# Substitutions in an antibody Fv against a PemK/MazF family toxin

The target, a type II toxin-antitoxin system PemK/MazF family toxin from Paracoccus: MTRGDLVAVALQGDHGKPRPALIIQADQFPGTATVTVLLVTSTLVDAPLLRLTVEPSPENGLRKPSQIMIDKPMTVRIDKIGAAFGRLDDAALVSVNRSLALFLGLAG

The starting Fv: VH: EVQLVESGGGLVQPGGSLRLSCAASGFTFSDYQMVWVRQAPGKGLEWVAFIFPRGGVTYYADTMKGRFTISRDNSKNTLYLQMNSLRAEDTAVYYCTREDSTTSSLDVWGQGTLVTVSS VL: DIQMTQSPSSLSASVGDRVTITCSASSSVTYIYWYQQKPGKSPKPWIYRAKNLHSGVPSRFSGSGSGTDFTLTISSLQPEDFATYYCQHLGDFTSTFGQGTKVEIK

In silico complex, binder last:
């Protein structure tokens, strides 16, 4: 499990229903009890600074046009994270990195 | 020509087991999500199980409740469905189908293989 | 769990009629898919992402809807349209079909 992997996560309040999430925790921090992710949603909105839209592909394994939620980083217990079902392509991951830096005030 | 061919169906008694196979040809099997769908005689389509190209990640309809296992061997271009603890209501034609990587439509279907669960 | 309910379960109509069948989801969904199945045959993809026709599907077919309510419409029914039509919801990791609508030609 590495940064850029897409995984299923089980969150409280969704009746344990899995949803996709992007691993954003740096690879230098393995073995933690929780892992930092961005949630992924198929409810699309026009908010290009807070949502990165990703189309389904063989590499990412997504089944629907989806958005990575830049403004919703979460920590999830490792026992609530499934195996990686896909991986975000490098160009999209660069865009995620740039948007996160901007959102978190690290670009300035 | 893109093809999916199911095999392994037959008559089995309640409580028994059966393994279905689906041979894929004409496309890069390891790039595609694969699905089993079944149809009881005279009834509608029922989604059964789904497997990602990375064969360790699988999902099932709630009604299967741990009795069925979907798997794949990408080196043999083959999809499998292991069915255990079979019941009369599992009697159906079982279809192997491919989920298109762009539209996610079930765009290629096999001819189906009949499983009959009867005493 | 998203449940998909099709209406009607069956219908009979004359050649040339406008036919509409519906698919209702138990909660809001982004896209649904339609499949056509003729007796004794495997299903065929028909409409993807609610409104886009698959290759080879005649232009008399159309799909529409959003949220919880979706329709498949045949503007002028033809004898070759005798089939059962299924809608499908695609979840993040699972999927659900409607129960089907059988279209019979008088």
């Amino acid at each position: 499990m590495t940064r850029g992997d897409l995984v299923a996560v089980a969150l409280q309040g969704d009746h344990g229903k899995p949803r996709p999430a992007l691993i954003i925790q740096a690879d230098q921090f393995p073995g933690t009890a929780t892992v930092t992710v961005l949630l992924v949603t198929s409810t699309l909105v026009d908010a290009p600074l807070l949502r990165l839209t990703v189309e389904p592909s063989p590499e990412n394994g997504l089944r629907k046009p989806s958005q990575i939620m830049i403004d919703k980083p979460m920590t999830v217990r490792i026992d609530k994270i499934g195996a990686a079902f896909g991986r975000l392509d490098d160009a999209a991951l660069v865009s995620v990195n740039r948007s996160l830096a901007l959102f978190l005030g690290l670009a300035g | 020509e893109v093809q999916l061919v199911e095999s392994g169906g037959g008559l089995v008694q309640p409580g028994g087991s059966l393994r279905l196979s689906c041979a894929a040809s004409g496309f890069t099997f390891s790039d595609y999500q694969m699905v089993w769908v079944r149809q009881a005689p005279g009834k509608g389509l029922e989604w059964v199980a789904f497997i990602f190209p990375r064969g360790g990640v699988t999902y099932y309809a709630d009604t299967m409740k741990g009795r069925f296992t979907i798997s794949r061997d990408n080196s043999k271009n083959t999809l499998y469905l292991q069915m255990n603890s079979l019941r009369a209501e599992d009697t159906a034609v079982y279809y192997c189908t491919r989920e298109d990587s762009t539209t996610s439509s079930l765009d290629v279907w096999g001819q189906g293989t009949l499983v009959t669960v009867s005493s | 769990d998203i449940q998909m309910t099709q209406s009607p379960s069956s219908l009979s109509a004359s050649v040339g009629d406008r036919v509409t069948i519906t698919c209702s989801a138990s909660s809001s969904v982004t896209y649904i898919y339609w499949y056509q199945q003729k007796p004794g045959k495997s299903p065929k993809p028909w409409i993807y992402r609610a409104k886009n026709l698959h290759s080879g599907v005649p232009s008399r077919f159309s799909g529409s809807g959003s949220g919880t309510d979706f329709t498949l419409t045949i503007s002028s029914l033809q004898p070759e349209d005798f089939a059962t039509y299924y809608c499908q919801h695609l979840g993040d990791f699972t999927s659900t079909f409607g129960q089907g609508t059988k279209v019979e030609i008088k």

The site combined target strand residues A8, P18, R19, P20 and F85 with loops around S42 and from E55 to P65. All structures were predicted, and every effect on binding was a computed judgment of the modelled interface, not a measurement.

Binder residues are marked VH or VL and numbered sequentially along each chain; unmarked residues belong to the target. Each mutant was compared with its parent, the best design so far.

## VL T94Y

Scoring T to Y at VL position 94 suggested essentially unchanged binding, so the parent stayed. This CDR-L3 residue traded a backbone hydrogen bond to R63 for packing against P18, perhaps an even exchange.

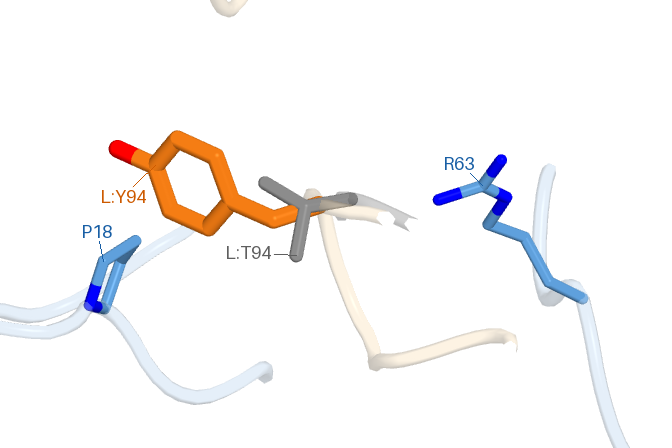
VL T94Y near P18 and R63, with the old side chain gray, the new one orange and target residues blue. Only one of the repeated predictions is pictured each time, with dashes for its possible hydrogen bonds; the text counts only contacts that most of the models share.

## VH R54F, VH T102D and VL F93G

Combining R to F at VH position 54, T to D at VH position 102 and F to G at VL position 93 strongly disfavored predicted binding, and the set was dropped. In the parent, VH R54 lay against G86, VH T102 grazed P56, and VL F93 covered A8, P18, R19, P20 and F85. The mutant could not be placed reliably. Losing the VL ring was a plausible cause, though not isolated here.

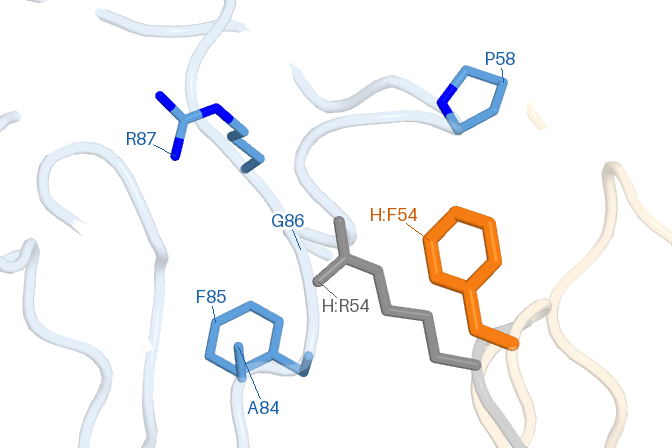
VH R54F, overlaid on the parent's pose, near P58, F85 and G86.

## VL F93I

In silico, F to I at VL position 93 sharply reduced affinity and was rejected. No dependable binding pose remained. Isoleucine is hydrophobic too, but its shorter, branched shape probably could not cover the strand patch as the flat ring had.

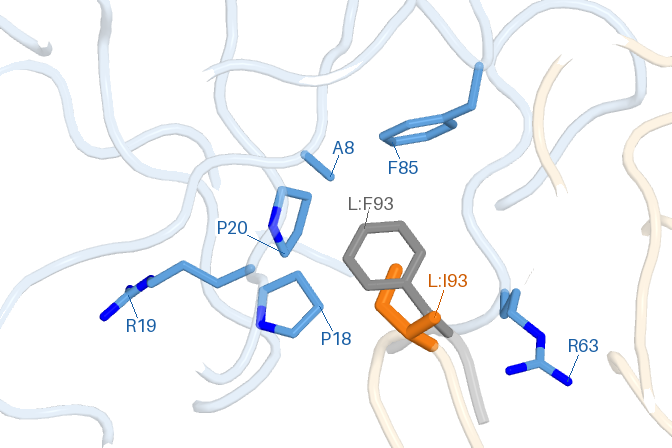
VL F93I, overlaid on the parent's pose, beside A8, P18, P20 and F85.

## VH R54P

Carrying R to P at VH position 54, the binder was impaired in predicted binding, and the parent stood. Arginine had rested against G86, whereas proline found no lasting contact. Its rigid backbone may also have strained CDR-H2.

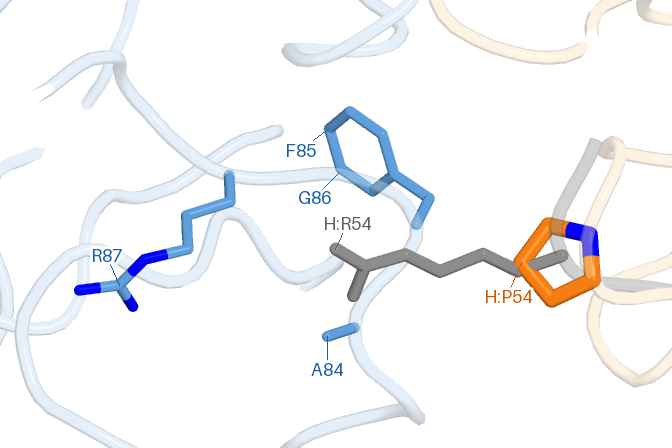
VH R54P near A84, F85, G86 and R87.

## VL F93K

Predicted binding after F to K at VL position 93 was greatly reduced, and the mutant was discarded. Its placement on the target became uncertain. A flexible, charged side chain was probably a poor match for the largely nonpolar surface under the ring.

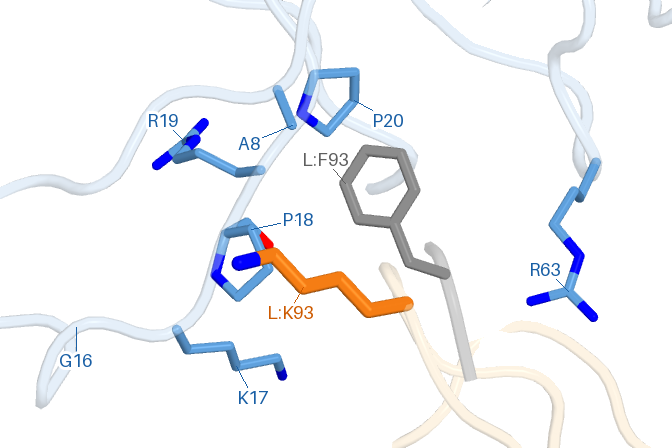
VL F93K, superimposed on the parent's pose, near A8, P18, R19 and P20.

## VL L90F

Upon substitution of L to F at VL position 90, the complex was predicted to form far less readily, so leucine stayed. From CDR-L3 it had packed against R63 while its backbone hydrogen-bonded to K64. The mutant had no reliable pose, possibly because the larger ring crowded this loop.

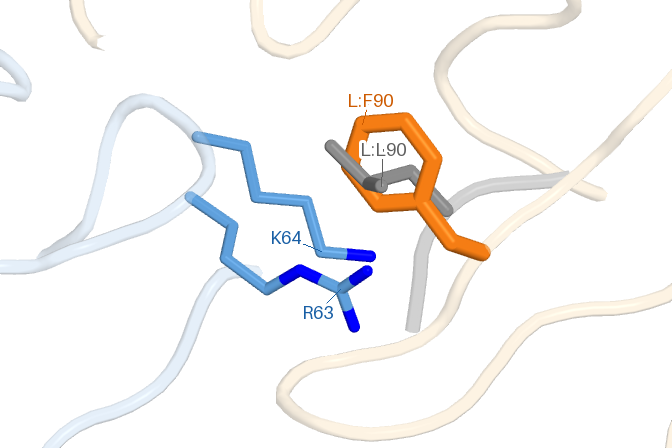
VL L90F beside R63 and K64.

## VH F52Y

Scoring F to Y at VH position 52 suggested better binding, and this mutant became the parent. The CDR-H2 ring still lay against G61 and F85 and now also hydrogen-bonded to the G61 backbone. VH Q33 lost its own bond to that backbone, and VH D31 eased away from P58. Tyrosine may have suited a spot where nonpolar surface adjoins exposed backbone.

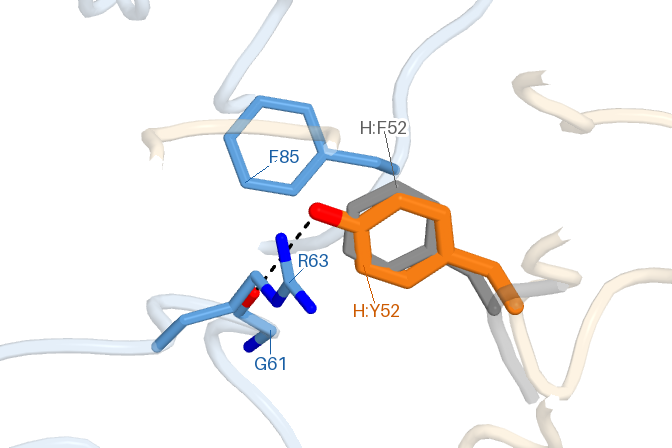
VH F52Y with G61, R63 and F85.

## VH G55S

G to S at VH position 55, within CDR-H2, had a neutral influence on predicted binding and was not adopted. Serine brushed A84 and F85, where glycine had made no stable contact. Elsewhere, R63 lost its packing with VH S104 and its bonds to the backbones of VL G91 and VL T94.

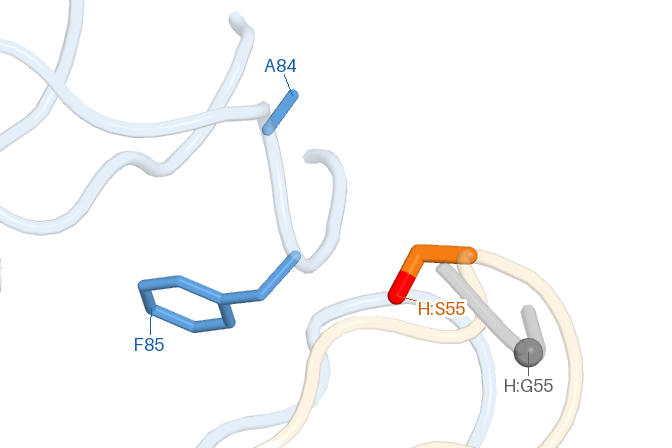
VH G55S near A84 and F85, with the parent overlaid on the mutant's pose.

## VL F93I with VH Y52 in place

Retested on the new parent, F to I at VL position 93 brought a steep decline in computed affinity and was rejected. Again no trustworthy pose emerged, so VH Y52 apparently could not compensate for losing the ring on the strands.

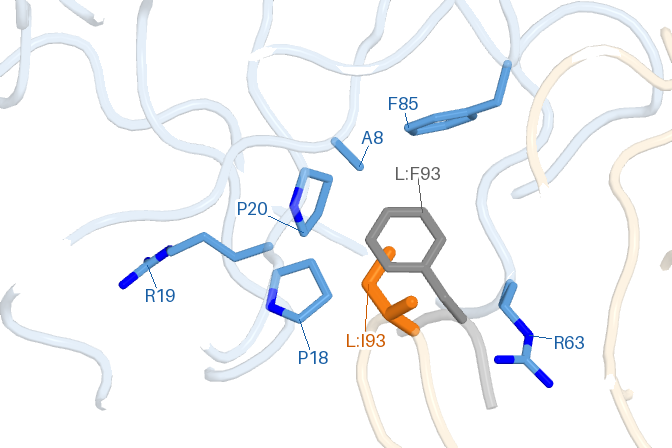
VL F93I among A8, P18, R19, P20 and F85.

## VH Y52H

With Y to H at VH position 52, the binder was severely impaired in modelled binding, and tyrosine was retained. Histidine kept both the G61 hydrogen bond and the packing against G61 and F85, while VH D31 and VH Q33 regained their earlier contacts. The contacts therefore did not explain the drop.

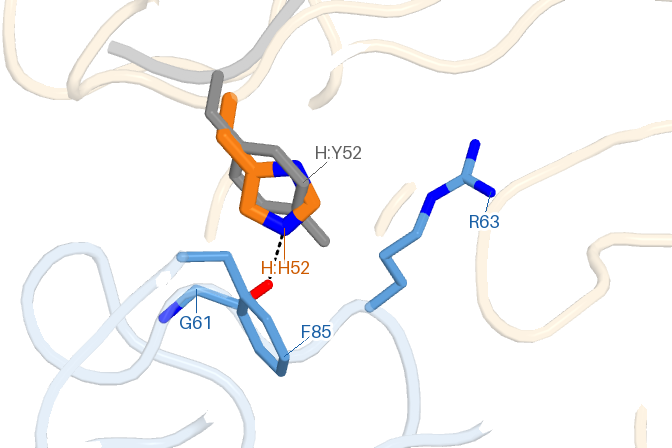
VH Y52H beside G61, R63 and F85.

## VH R54K, G55S and S104D

Predicted binding after R to K at position 54, G to S at position 55 and S to D at position 104, all in VH, was improved, and all three were carried forward. VH K54 gave up arginine's faint touch on A84, and VH S55 skimmed A84 and F85. In CDR-H3, VH S104 had packed against R63 and bonded to its backbone; aspartate instead lay against K64, whose positive charge may have suited it.

Meanwhile, VH S101 shifted from P58 to P56 and S57, and VL T30 reached L44. VL G91 lost its bond to R63, and VL D92 its salt bridge with K64. No single substitution could be credited, although VH S55 alone had been neutral.

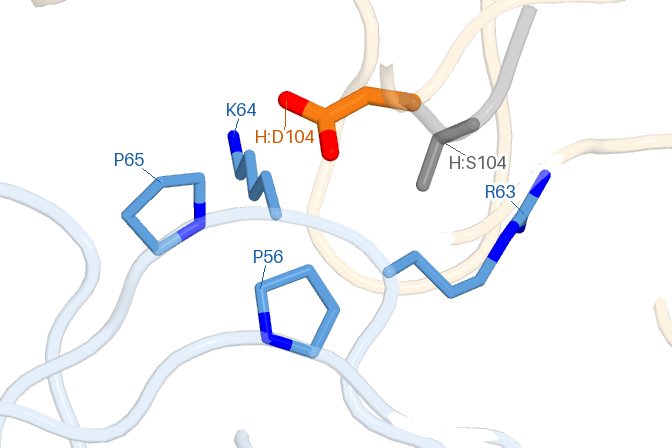
VH S104D near P56, R63, K64 and P65.

## VH D31E, VH S101Y and VL Y31W

Upon D to E at VH position 31, S to Y at VH position 101 and Y to W at VL position 31, the complex was expected to form about as readily, leaving the parent in place. VH E31 only grazed P58, as aspartate had. VH Y101 added P58 to its contacts with P56 and S57, VL W31 touched L44 as well as P65, and VH S55 settled against F85. Broader packing brought no evident benefit.

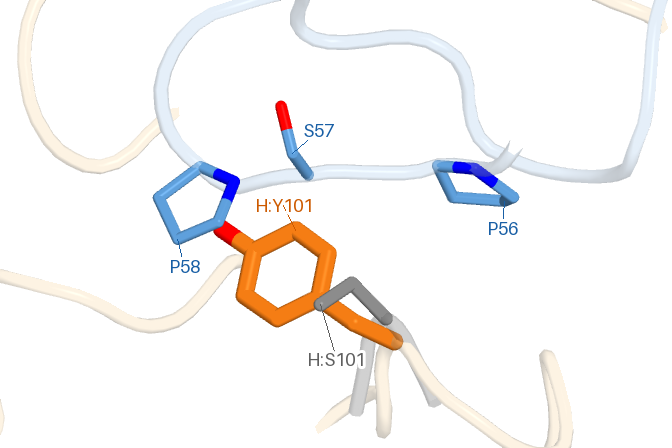
VH S101Y alongside P56, S57 and P58.

## VL T30N, R49D and F93K

Scoring T to N at position 30, R to D at position 49 and F to K at position 93, all in VL, suggested far poorer binding, and none was kept. VL T30 had bonded to the S42 backbone and touched L44, while VL R49 had paired with E55 and leaned on P65. The mutant lacked a credible pose. Aspartate might have repelled E55, but VL K93 alone had already caused a large drop in the starting design.

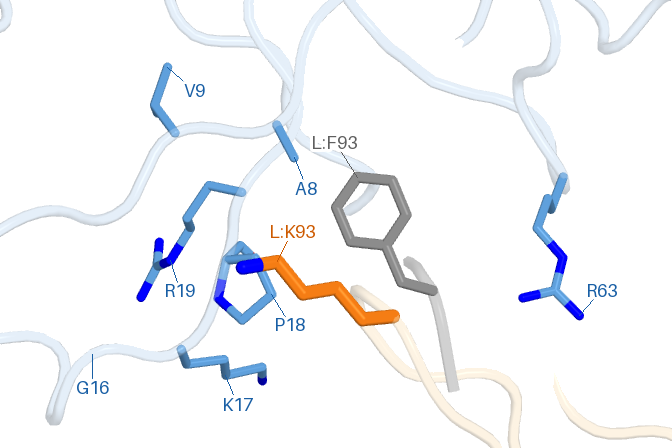
VL F93K, overlaid on the parent's pose, near A8, K17, P18 and R19.

## VH S55G, E99D and D104S

Together, S to G at position 55, E to D at position 99 and D to S at position 104, all in VH, disfavored predicted binding and were set aside. VH G55 lost the light contact with A84 and F85, VH S104 left K64 for the R63 backbone, and the shorter VH D99 in CDR-H3 preserved the salt bridge with R63. Hydrogen bonds around G61 and R63 also changed partners. The two reversions, the shorter acid or both could have been responsible.

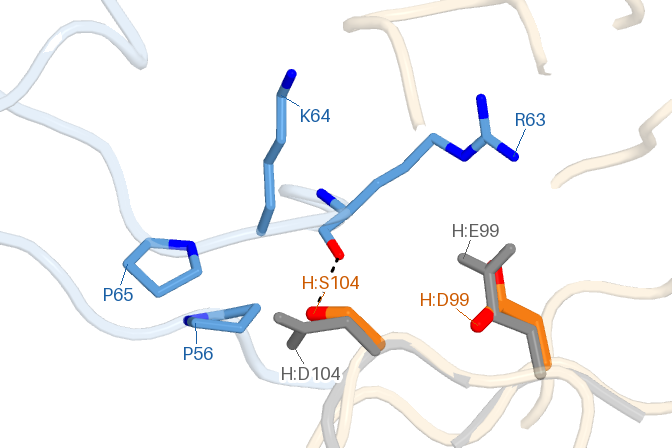
VH D104S and VH E99D near P56, R63, K64 and P65.

## VH Q33I

In silico, Q to I at VH position 33 improved affinity, making this mutant the parent. In CDR-H1, glutamine had only skirted G61, L62 and R63, whereas isoleucine packed against R63, plausibly along the nonpolar part of its side chain. VH D31 gained packing with P58, VH S55 with F85, and VL G91 recovered its bond to R63. The gain came despite lost hydrogen bonds from VH Y52 to G61 and from the VL F93 backbone to R63.

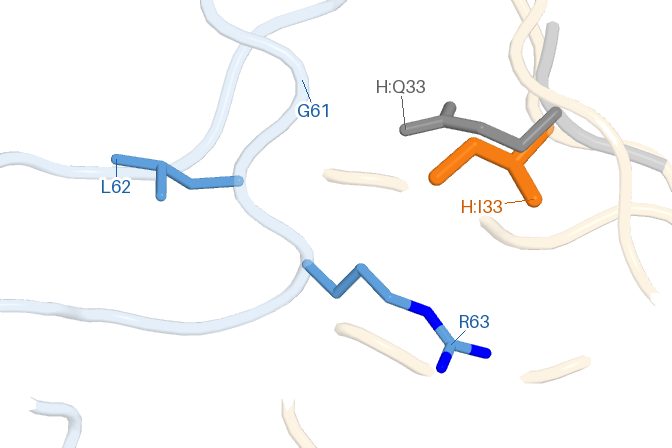
VH Q33I beside G61, L62 and R63.

## VH D31F, VH S101I and VL F93W

Carrying D to F at VH position 31, S to I at VH position 101 and F to W at VL position 93, the binder was greatly impaired in predicted binding, and the parent remained. VH F31 still met P58, and VH I101 reached P58 as well as P56. VL W93 kept the strand contacts and added a hydrogen bond to the P18 backbone. These contacts did not account for the loss, and no substitution could be singled out.

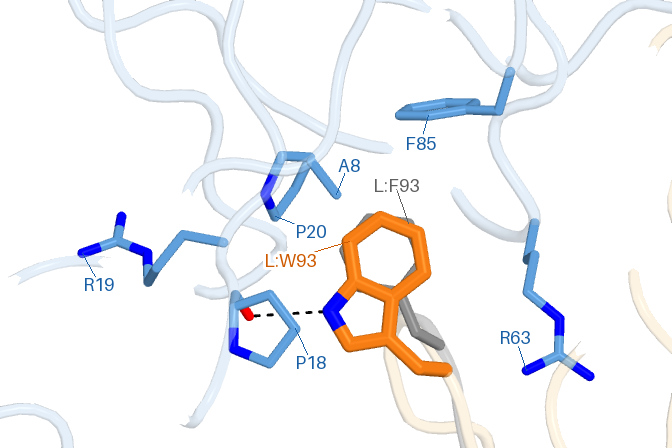
VL F93W among A8, P18, R19, P20 and F85.

## VL K51S

Predicted binding after K to S at VL position 51 was about unchanged, and lysine stayed. Neither side chain engaged the target consistently from this CDR-L2 position, which probably explained the indifference.

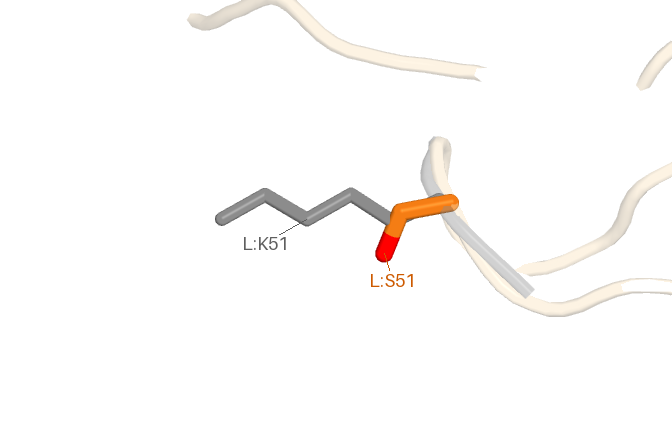
VL K51S, with no target residue near enough to draw.

## The final design

The best design overall: VH: EVQLVESGGGLVQPGGSLRLSCAASGFTFSDYIMVWVRQAPGKGLEWVAFIYPKSGVTYYADTMKGRFTISRDNSKNTLYLQMNSLRAEDTAVYYCTREDSTTDSLDVWGQGTLVTVSS VL: DIQMTQSPSSLSASVGDRVTITCSASSSVTYIYWYQQKPGKSPKPWIYRAKNLHSGVPSRFSGSGSGTDFTLTISSLQPEDFATYYCQHLGDFTSTFGQGTKVEIK

It carried Q to I at position 33, F to Y at position 52, R to K at position 54, G to S at position 55 and S to D at position 104, all in VH. Its predicted binding was far better than that of the starting Fv, and its interface was modelled with confidence.

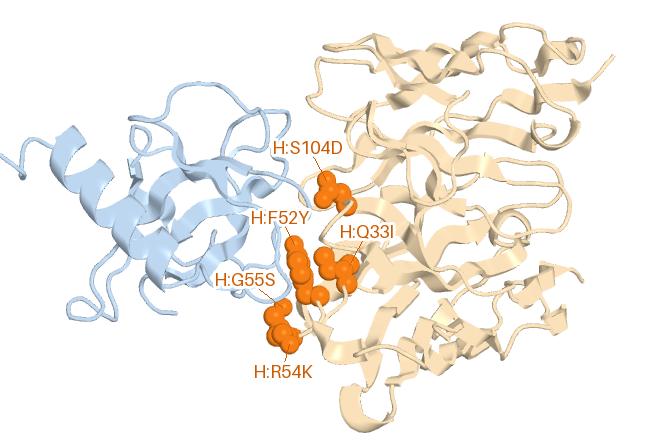
The final complex, with the target pale blue, the binder pale orange and the substituted side chains as orange spheres.

## What this target wants from a binder

The predictions favored phenylalanine at VL position 93, spread over A8, P18, R19, P20 and F85. They also favored surrounding R63 with hydrophobic VH I33, VH F50 and VL L90, an acid at VH position 99, and backbone hydrogen bonds from CDR-L3. Against G61 and F85, tyrosine was preferred at VH position 52, although its hydrogen bond did not persist. VH K54, VH S55 and VH D104 were favored as a group, ending up against P58, F85 and K64 respectively.

The predictions argued against isoleucine or lysine at VL position 93, where glycine and tryptophan also fared badly, though only tested alongside other substitutions. Phenylalanine at VL position 90, histidine at VH position 52 and proline at VH position 54 were likewise disfavored. Mutants with bulkier side chains near P56 and P58 gained contacts without gaining predicted affinity, so added contact alone was a poor guide.